# A nanobody against the strands and acidic loop of a lipoyl-binding protein

A single glutamate, held by three nanobody residues at once, is the most distinctive feature of this site. It lies on a strand of the target, a lipoyl-binding domain-containing protein from Bacillaceae. Every structure here is computed, and every change in binding is a prediction rather than a measurement.

Target sequence: MTKLELITQEWMSQEIVTSPLYGTIEEVLIGTNQRVDEWEPLFIIKNLNGTFQQITVGISGILSKLNVSKNDQITPGFVMAHIIPDK

Starting nanobody: DVQLVESGGGLVNPGGSLRLSCAASGRTFSNNYMGWFRQAPGKEREFVVAITRGGTTFDAVSLEGRFTISRDNAKNTVYLQINSLRPEDTAVYYCASVRFIPLDLLDRPEAWAYWGQGTLVTVSS

Backbone model:
């Protein structure tokens, strides 16, 4: 291991947030490095039939990576974000 | 805490338009969902419109799109544009705020955390 091996003093696991459905990102409610509270909505998705759904997660932590923007098309299983959960 | 103060109410003629304002104080406005409710005499408080912190809007289908919500996060202010006013729109209009809310509960007054004192809109008959 190189200098990268020494970057992190503690192991951090990440949870992934996947899309449950086909649609378009209507709104991204969270930013990278922003705190996420349990059940806080992260995305609003417009379904193919024009209705809206909010995507939430049942954990709290820090949003470490954001893979989507408004107007992106998504499919079931697409990884939209990563969260480092609280201990 | 969030404090909300509505303004812009008054007496208007049928068919007219009115713009209500809701000034929010507190550090959480830009992160909050905002909404407007109304209460006519003898009626329960009724959902009108809501807006997410990022600007997605939802309105009561029964109001036929005559009510439009907008927000100006730089001014910590939410607006309600009311068009084609009718006598049945006579009510006290309330601004409401909550950090976040499931979309299927937007029309439930009990799901909203903070409320203004209200502003009266009277549409002459």
């Amino acid at each position: 291991m190189t200098k990268l091996e020494l970057i992190t003093q503690e192991w951090m696991s990440q949870e992934i947030v996947t899309s449950p459905l086909y649609g378009t990102i209507e709104e991204v409610l969270i930013g990278t490095n922003q705190r996420v509270d349990e059940w806080e909505p992260l995305f609003i998705i417009k379904n193919l039939n024009g209705t809206f759904q909010q995507i939430t997660v049942g954990i709290s932590g820090i949003l470490s990576k954001l893979n989507v923007s408004k107007n992106d098309q998504i499919t079931p299983g697409f990884v939209m974000a990563h969260i480092i959960p609280d201990k | 805490d969030v404090q909300l103060v509505e303004s812009g109410g008054g007496l208007v003629n049928p068919g007219g338009s009115l713009r209500l304002s809701c000034a929010a104080s507190g550090r959480t406005f830009s992160n909050n969902y905002m909404g407007w409710f109304r209460q006519a005499p003898g009626k329960e408080r009724e959902f009108v419109v809501a807006i997410t912190r990022g600007g997605t809007t939802f309105d009561a289908v029964s109001l036929e799109g005559r009510f439009t919500i907008s927000r100006d996060n730089a001014k910590n202010t939410v607006y309600l544009q009311i068009n084609s006013l009718r006598p049945e729109d006579t009510a006290v209009y309330y601004c409401a705020s909550v950090r976040f809310i499931p979309l299927d509960l937007l029309d439930r007054p009990e799901a909203w955390a903070y409320w203004g004192q209200g502003t009266l809109v009277t549409v002459s008959s």

Numbering runs sequentially along each chain, not by an antibody scheme. The glutamate is target Glu27, hydrogen bonded to Thr52, Thr56 and the Gly54 backbone in the binder's CDR2. CDR3 spans two other target features, an acidic loop from Asp37 to Pro41 and a strand from Phe52 to Gln54. Each variant is built on, and compared with, the best design so far.

## The target's Gln54 strand and acidic loop

The first variant combines Tyr33→Phe in CDR1 with Arg99→Lys in CDR3. Tyr33 hydrogen bonds to target Gln54, while Arg99 forms salt bridges with target Asp37 and Glu40. The score is essentially unchanged, and the starting design stays. Phe33 has no lasting contact and Lys99 reaches only Asp37, but the backbone of binder Leu103 gains a hydrogen bond to Gln54, which may offset those losses.

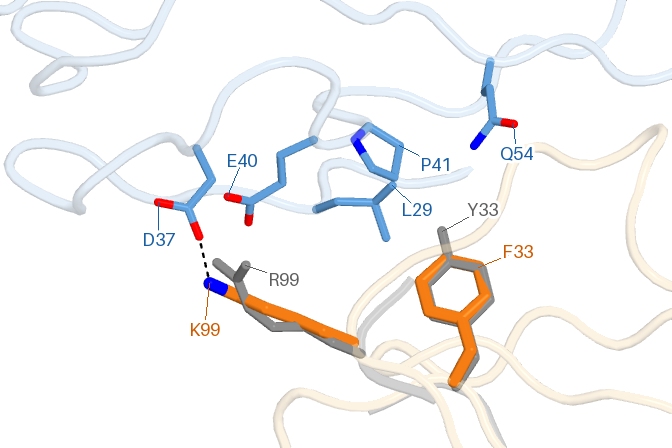
Tyr33→Phe and Arg99→Lys near target Asp37, Glu40 and Gln54, with old side chains gray, new ones orange and target residues blue. Here and below, any dashes link polar atoms that lie close in one sampled model; a bond that most other predictions lack is treated as absent in the text.

Ile101→Leu alters a CDR3 residue that bonds to target Gln54 through its backbone. The replacement is predicted to be tolerated, without benefit, and is not kept. The bond persists, as one would expect of a main-chain contact when similar side chains are exchanged.

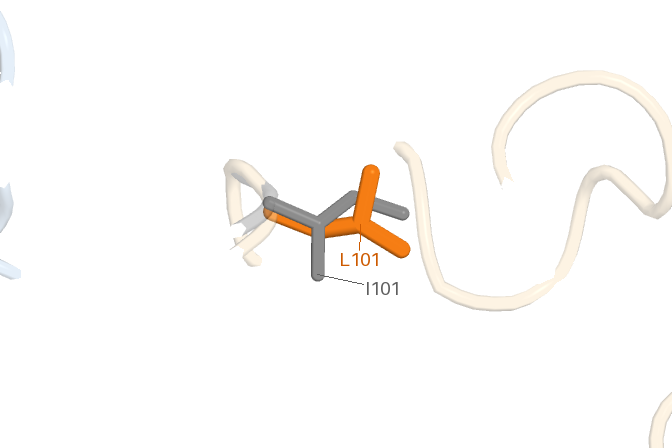
Ile101→Leu, with no target residue near enough to be drawn.

Leu103→Asp puts a carboxylate where CDR3 rests against target Phe52, Gln53 and Gln54. The modelled interface deteriorates, and the variant cannot be placed reliably on the target. A short, charged side chain is probably a poor substitute for hydrocarbon beside the Phe52 ring.

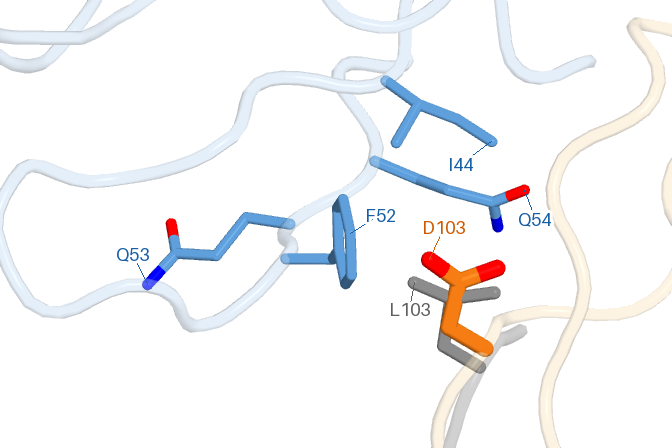
Leu103→Asp laid onto the earlier design's pose, beside target Phe52, Gln53 and Gln54.

In CDR2, Arg53→Ser shortens a residue that lies against target Leu29, hydrogen bonds to its backbone and pairs with target Glu40. This variant is inferior by the score. Its binding geometry is uncertain, and since serine gives up both bulk and charge, this result alone cannot say which matters.

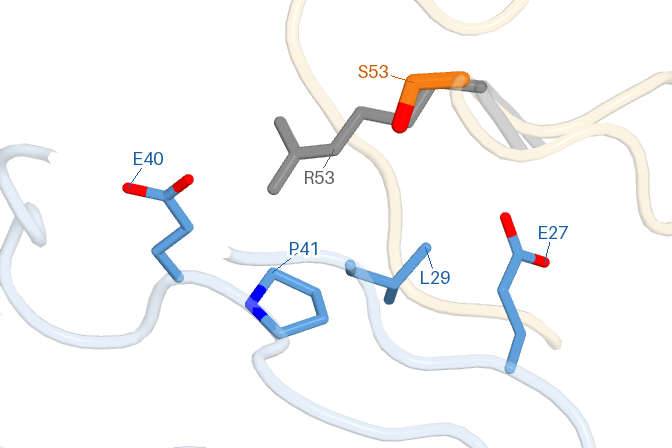
Arg53→Ser with target Glu27, Leu29, Glu40 and Pro41.

## The middle of CDR3

Pro102→Leu and Asp104→Glu come together. Pro102 only grazes target Gln54, and Asp104 has no persistent partner. The modelled interface improves, making this the best design so far, and both replacements are carried forward. Leu102 brushes target Trp39, Pro41, Gln54 and Thr56, Glu104 remains free, and the binder's Leu103 backbone gains a hydrogen bond to Gln54. Removing proline's constraint may let the loop settle against the strand, though neither replacement is tested alone.

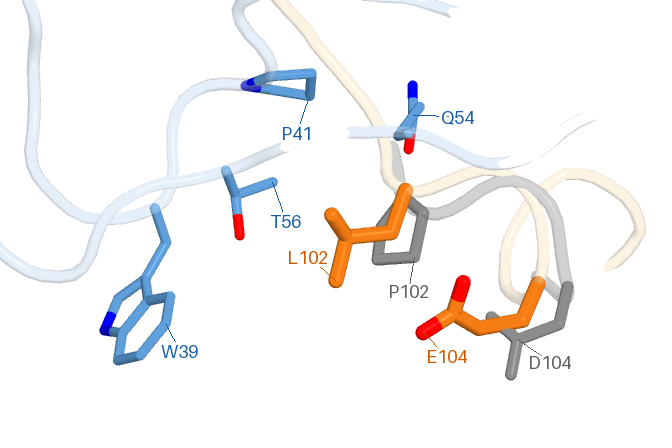
Pro102→Leu and Asp104→Glu with target Trp39, Pro41, Gln54 and Thr56.

Phe100→Leu removes the binder ring that lies over target Glu40 and Pro41. The replacement is predicted to be severely damaging, and no dependable pose emerges. Leucine is still hydrophobic, so the likely loss is the broad, flat face that phenylalanine presents to the loop.

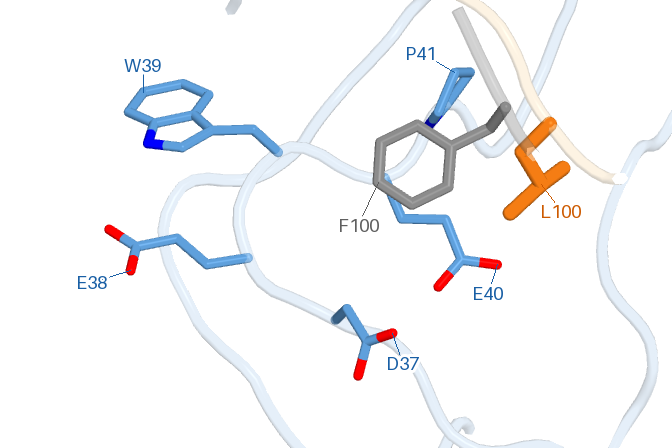
Phe100→Leu beside the target loop from Asp37 to Pro41.

Leu103→Ile moves the branch point of a residue that now contacts target Phe52 and Gln54 and makes a backbone bond to the latter. By the score the two designs are about level, so leucine stays. Isoleucine preserves all of these contacts, suggesting that either aliphatic shape fits.

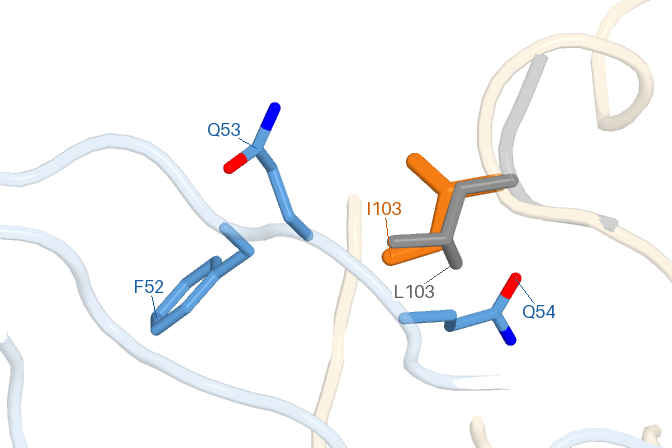
Leu103→Ile against target Phe52, Gln53 and Gln54.

## Nonpolar contacts at target Ile44, Phe52 and Pro41

The binder's Thr56 hydrogen bonds to target Glu27 and leans on target Ile44, and Thr56→Ile makes it wholly nonpolar. The modelled interface deteriorates sharply. No trustworthy pose remains to inspect, but isoleucine has no hydroxyl to offer the carboxylate, and extra hydrocarbon apparently does not compensate.

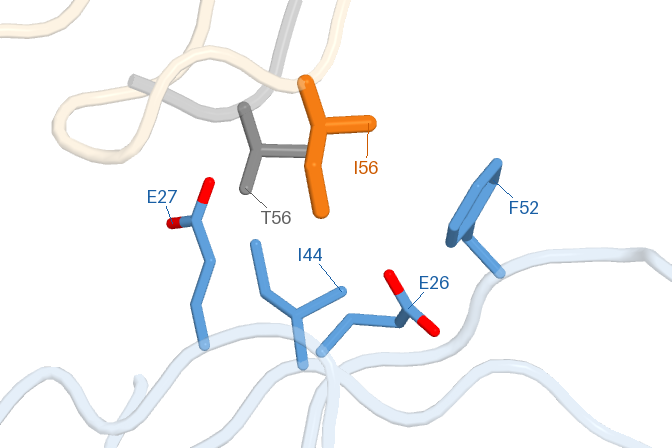
Binder Thr56→Ile with target Glu26, Glu27, Ile44 and Phe52.

Another variant pairs Phe58→Leu, at the CDR2 ring that meets target Phe52, with Ile101→Ser, at the residue whose backbone bonds to target Gln54. It is far inferior by the score and has no well-defined docking. The cause could be lost aromatic packing, a looser CDR3, or both.

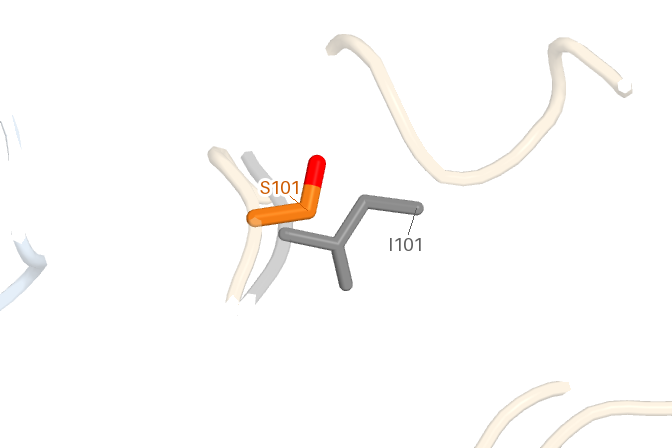
Ile101→Ser, with no target residue close enough to show.

Phe100→His offers target Glu40 and Pro41 a smaller, more polar ring than the one now covering them. This is predicted to be damaging, though less so than leucine. Histidine still lies on both residues, but the binder's neighbouring Arg99 loses its salt bridge to Glu40. A flat ring seems to preserve the packing, while its size or polarity may affect how the adjacent arginine sits.

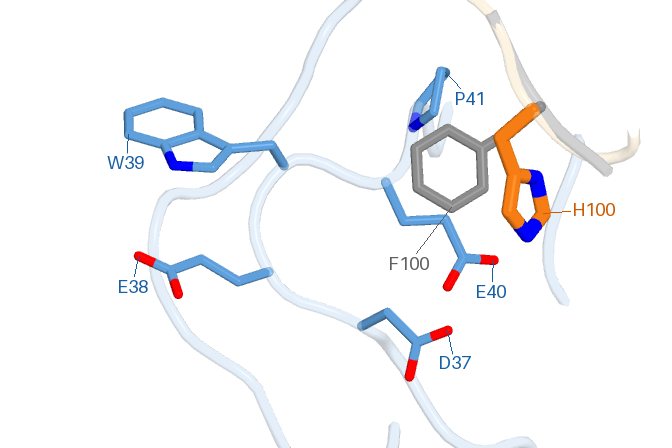
Phe100→His with target Asp37, Trp39, Glu40 and Pro41.

## CDR2 around target Glu27

Thr56→Arg exchanges the binder's compact contact with target Glu27 and Ile44 for a long, positive side chain. The result is much inferior by the score, with no reliable placement. Although the charge complements glutamate, arginine is probably too long to reproduce threonine's close-range bond.

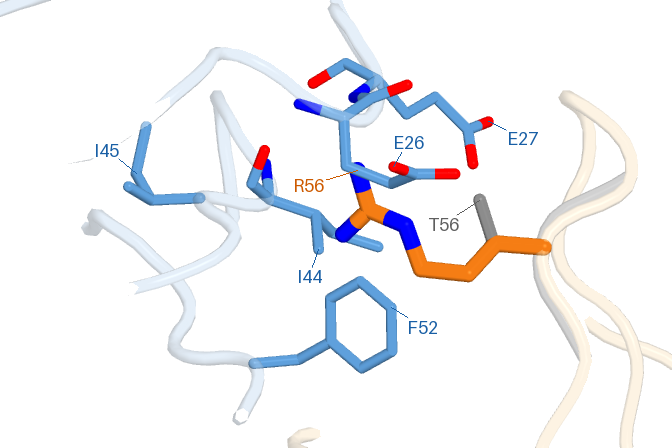
Binder Thr56→Arg superposed on the earlier design's pose, near target Glu26, Glu27, Ile44 and Phe52.

Thr52→Gly strips the side chain from another binder residue that hydrogen bonds to target Glu27. The modelled interface deteriorates badly, and the pose becomes uncertain. Losing the hydroxyl is the simplest explanation, though glycine may also make CDR2 too flexible.

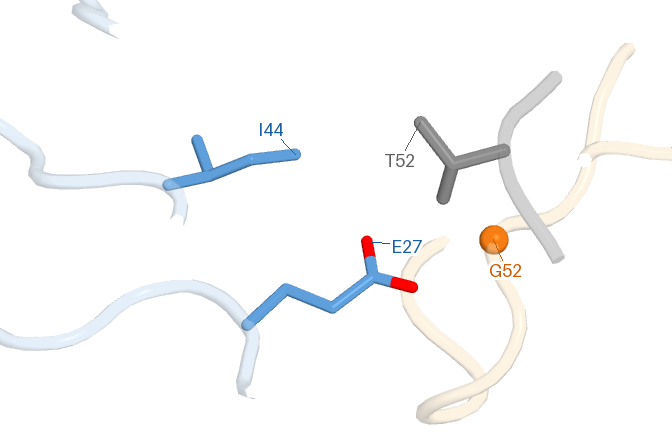
Thr52→Gly beside target Glu27 and Ile44.

Gly54→Gln adds a side chain where the binder's backbone bonds to target Glu27. The prediction is that this is highly damaging, and it yields no convincing complex. Glycine may permit a turn, or a close approach to the target, that glutamine cannot manage.

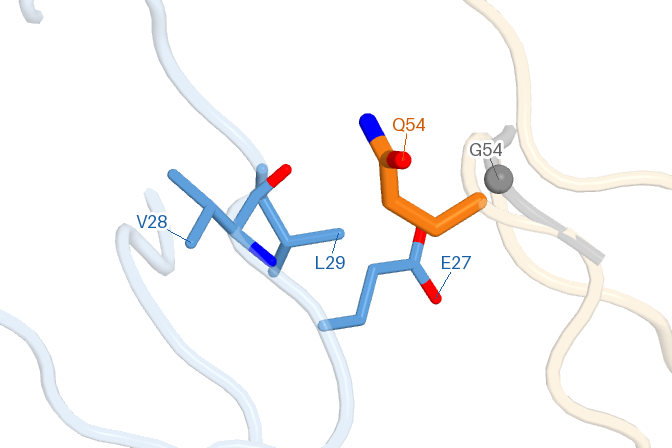
Binder Gly54→Gln laid onto the earlier design's pose, with target Glu27, Val28 and Leu29.

Thr56→Asn puts an amide at the binder position touching target Glu27 and Ile44. By the score it is far inferior, and its contacts cannot be assigned. Asparagine can donate a hydrogen bond, so polarity alone appears insufficient. Taken with isoleucine and arginine, this suggests a need for threonine's hydroxyl and small branched shape together.

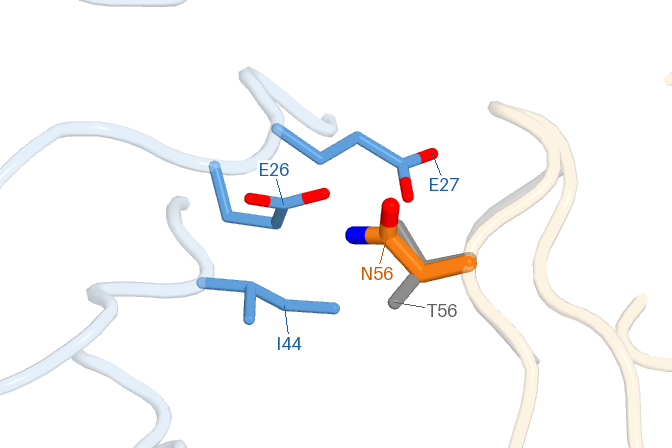
Binder Thr56→Asn overlaid on the earlier design's pose, with target Glu26, Glu27 and Ile44.

Arg53→Tyr places a neutral ring where the binder has a hydrogen bond to the target Leu29 backbone and a salt bridge to target Glu40. The replacement is predicted to be advantageous and joins the best design so far. Tyr53 only skims target Glu27, while binder Thr56 gains contact with target Phe52. These contacts do not readily explain the gain, but the contrast with serine hints that bulk matters more here than charge.

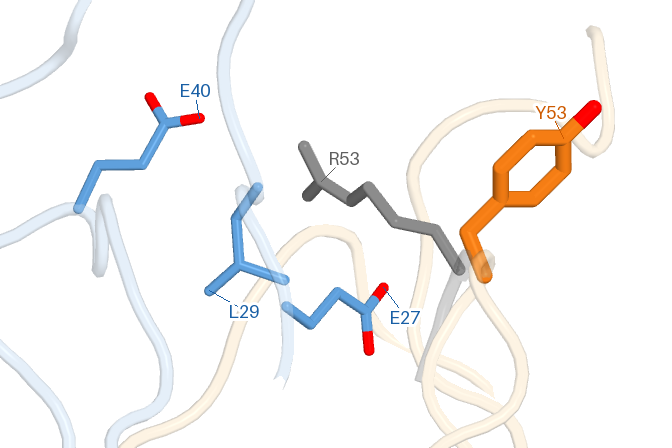
Arg53→Tyr with target Glu27, Leu29 and Glu40.

## CDR3 over the target's Trp39 loop

Phe100→Trp enlarges the ring that at this stage rests on target Asp37, Glu40 and Pro41. The variant is superior by the score, and tryptophan is carried forward. Trp100 covers target Trp39, Glu40 and Pro41, and Asn31 in CDR1 gains a hydrogen bond to the target Leu29 backbone. The wider aromatic face probably fits the loop better, in keeping with the leucine and histidine results.

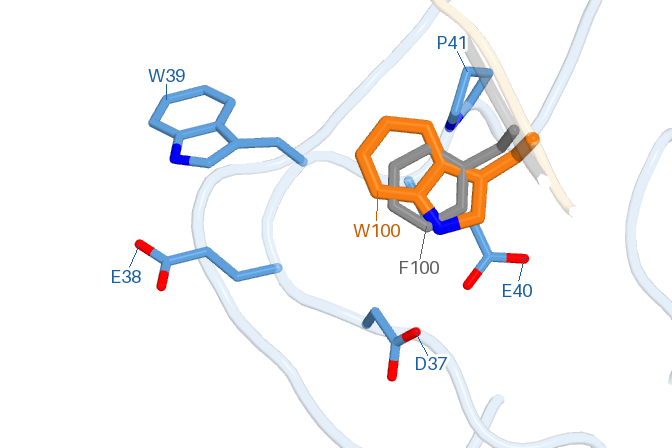
Phe100→Trp beside the target loop, including Trp39, Glu40 and Pro41.

Trp100→Phe and Glu104→Asp restore two starting residues, the first where the binder covers target Trp39, Glu40 and Pro41, the second where it makes no stable contact. The modelled interface deteriorates, and neither is kept. Phe100 retains Glu40 and Pro41 but loses Trp39, while Asp104 stays unengaged. The smaller ring is the likelier cause, since the preceding variant isolates that difference.

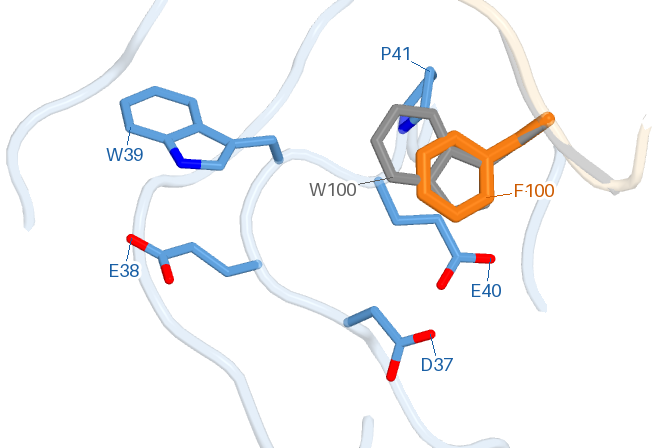
Trp100→Phe with target Asp37 through Pro41.

## The interface as a whole

The best design overall carries Arg53→Tyr, Phe100→Trp, Pro102→Leu and Asp104→Glu. It is far superior to the start by the score, although its interface is predicted with only moderate confidence.

Final nanobody: DVQLVESGGGLVNPGGSLRLSCAASGRTFSNNYMGWFRQAPGKEREFVVAITYGGTTFDAVSLEGRFTISRDNAKNTVYLQINSLRPEDTAVYYCASVRWILLELLDRPEAWAYWGQGTLVTVSS

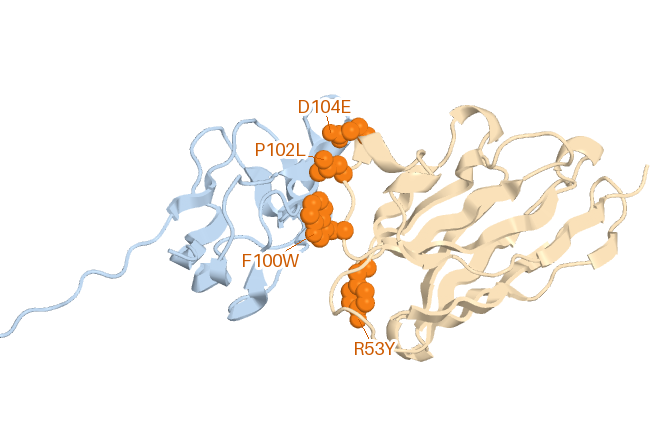
The final complex, with the target pale blue, the binder pale orange and side chains that differ from the start as orange spheres.

At target Glu27, the predictions favor a compact set of hydrogen bond donors: binder Thr52, the Gly54 backbone and Thr56. Beside them, position 53 does best with tyrosine among the residues tried. Over the target's acidic loop they favor a large aromatic at binder position 100, preferably tryptophan, next to a positive residue at 99.

Along the target strand from Phe52 to Gln54, they favor leucine or isoleucine at binder position 103, with backbone bonds from 101 and 103. Leu102 and Glu104 are supported as a pair, and Phe58 is prudent to keep, though it is never changed alone. The replacements they disfavor are those that disturb the three Glu27 partners, shrink position 53 to serine, reduce or remove the ring at 100, or put a carboxylate at 103.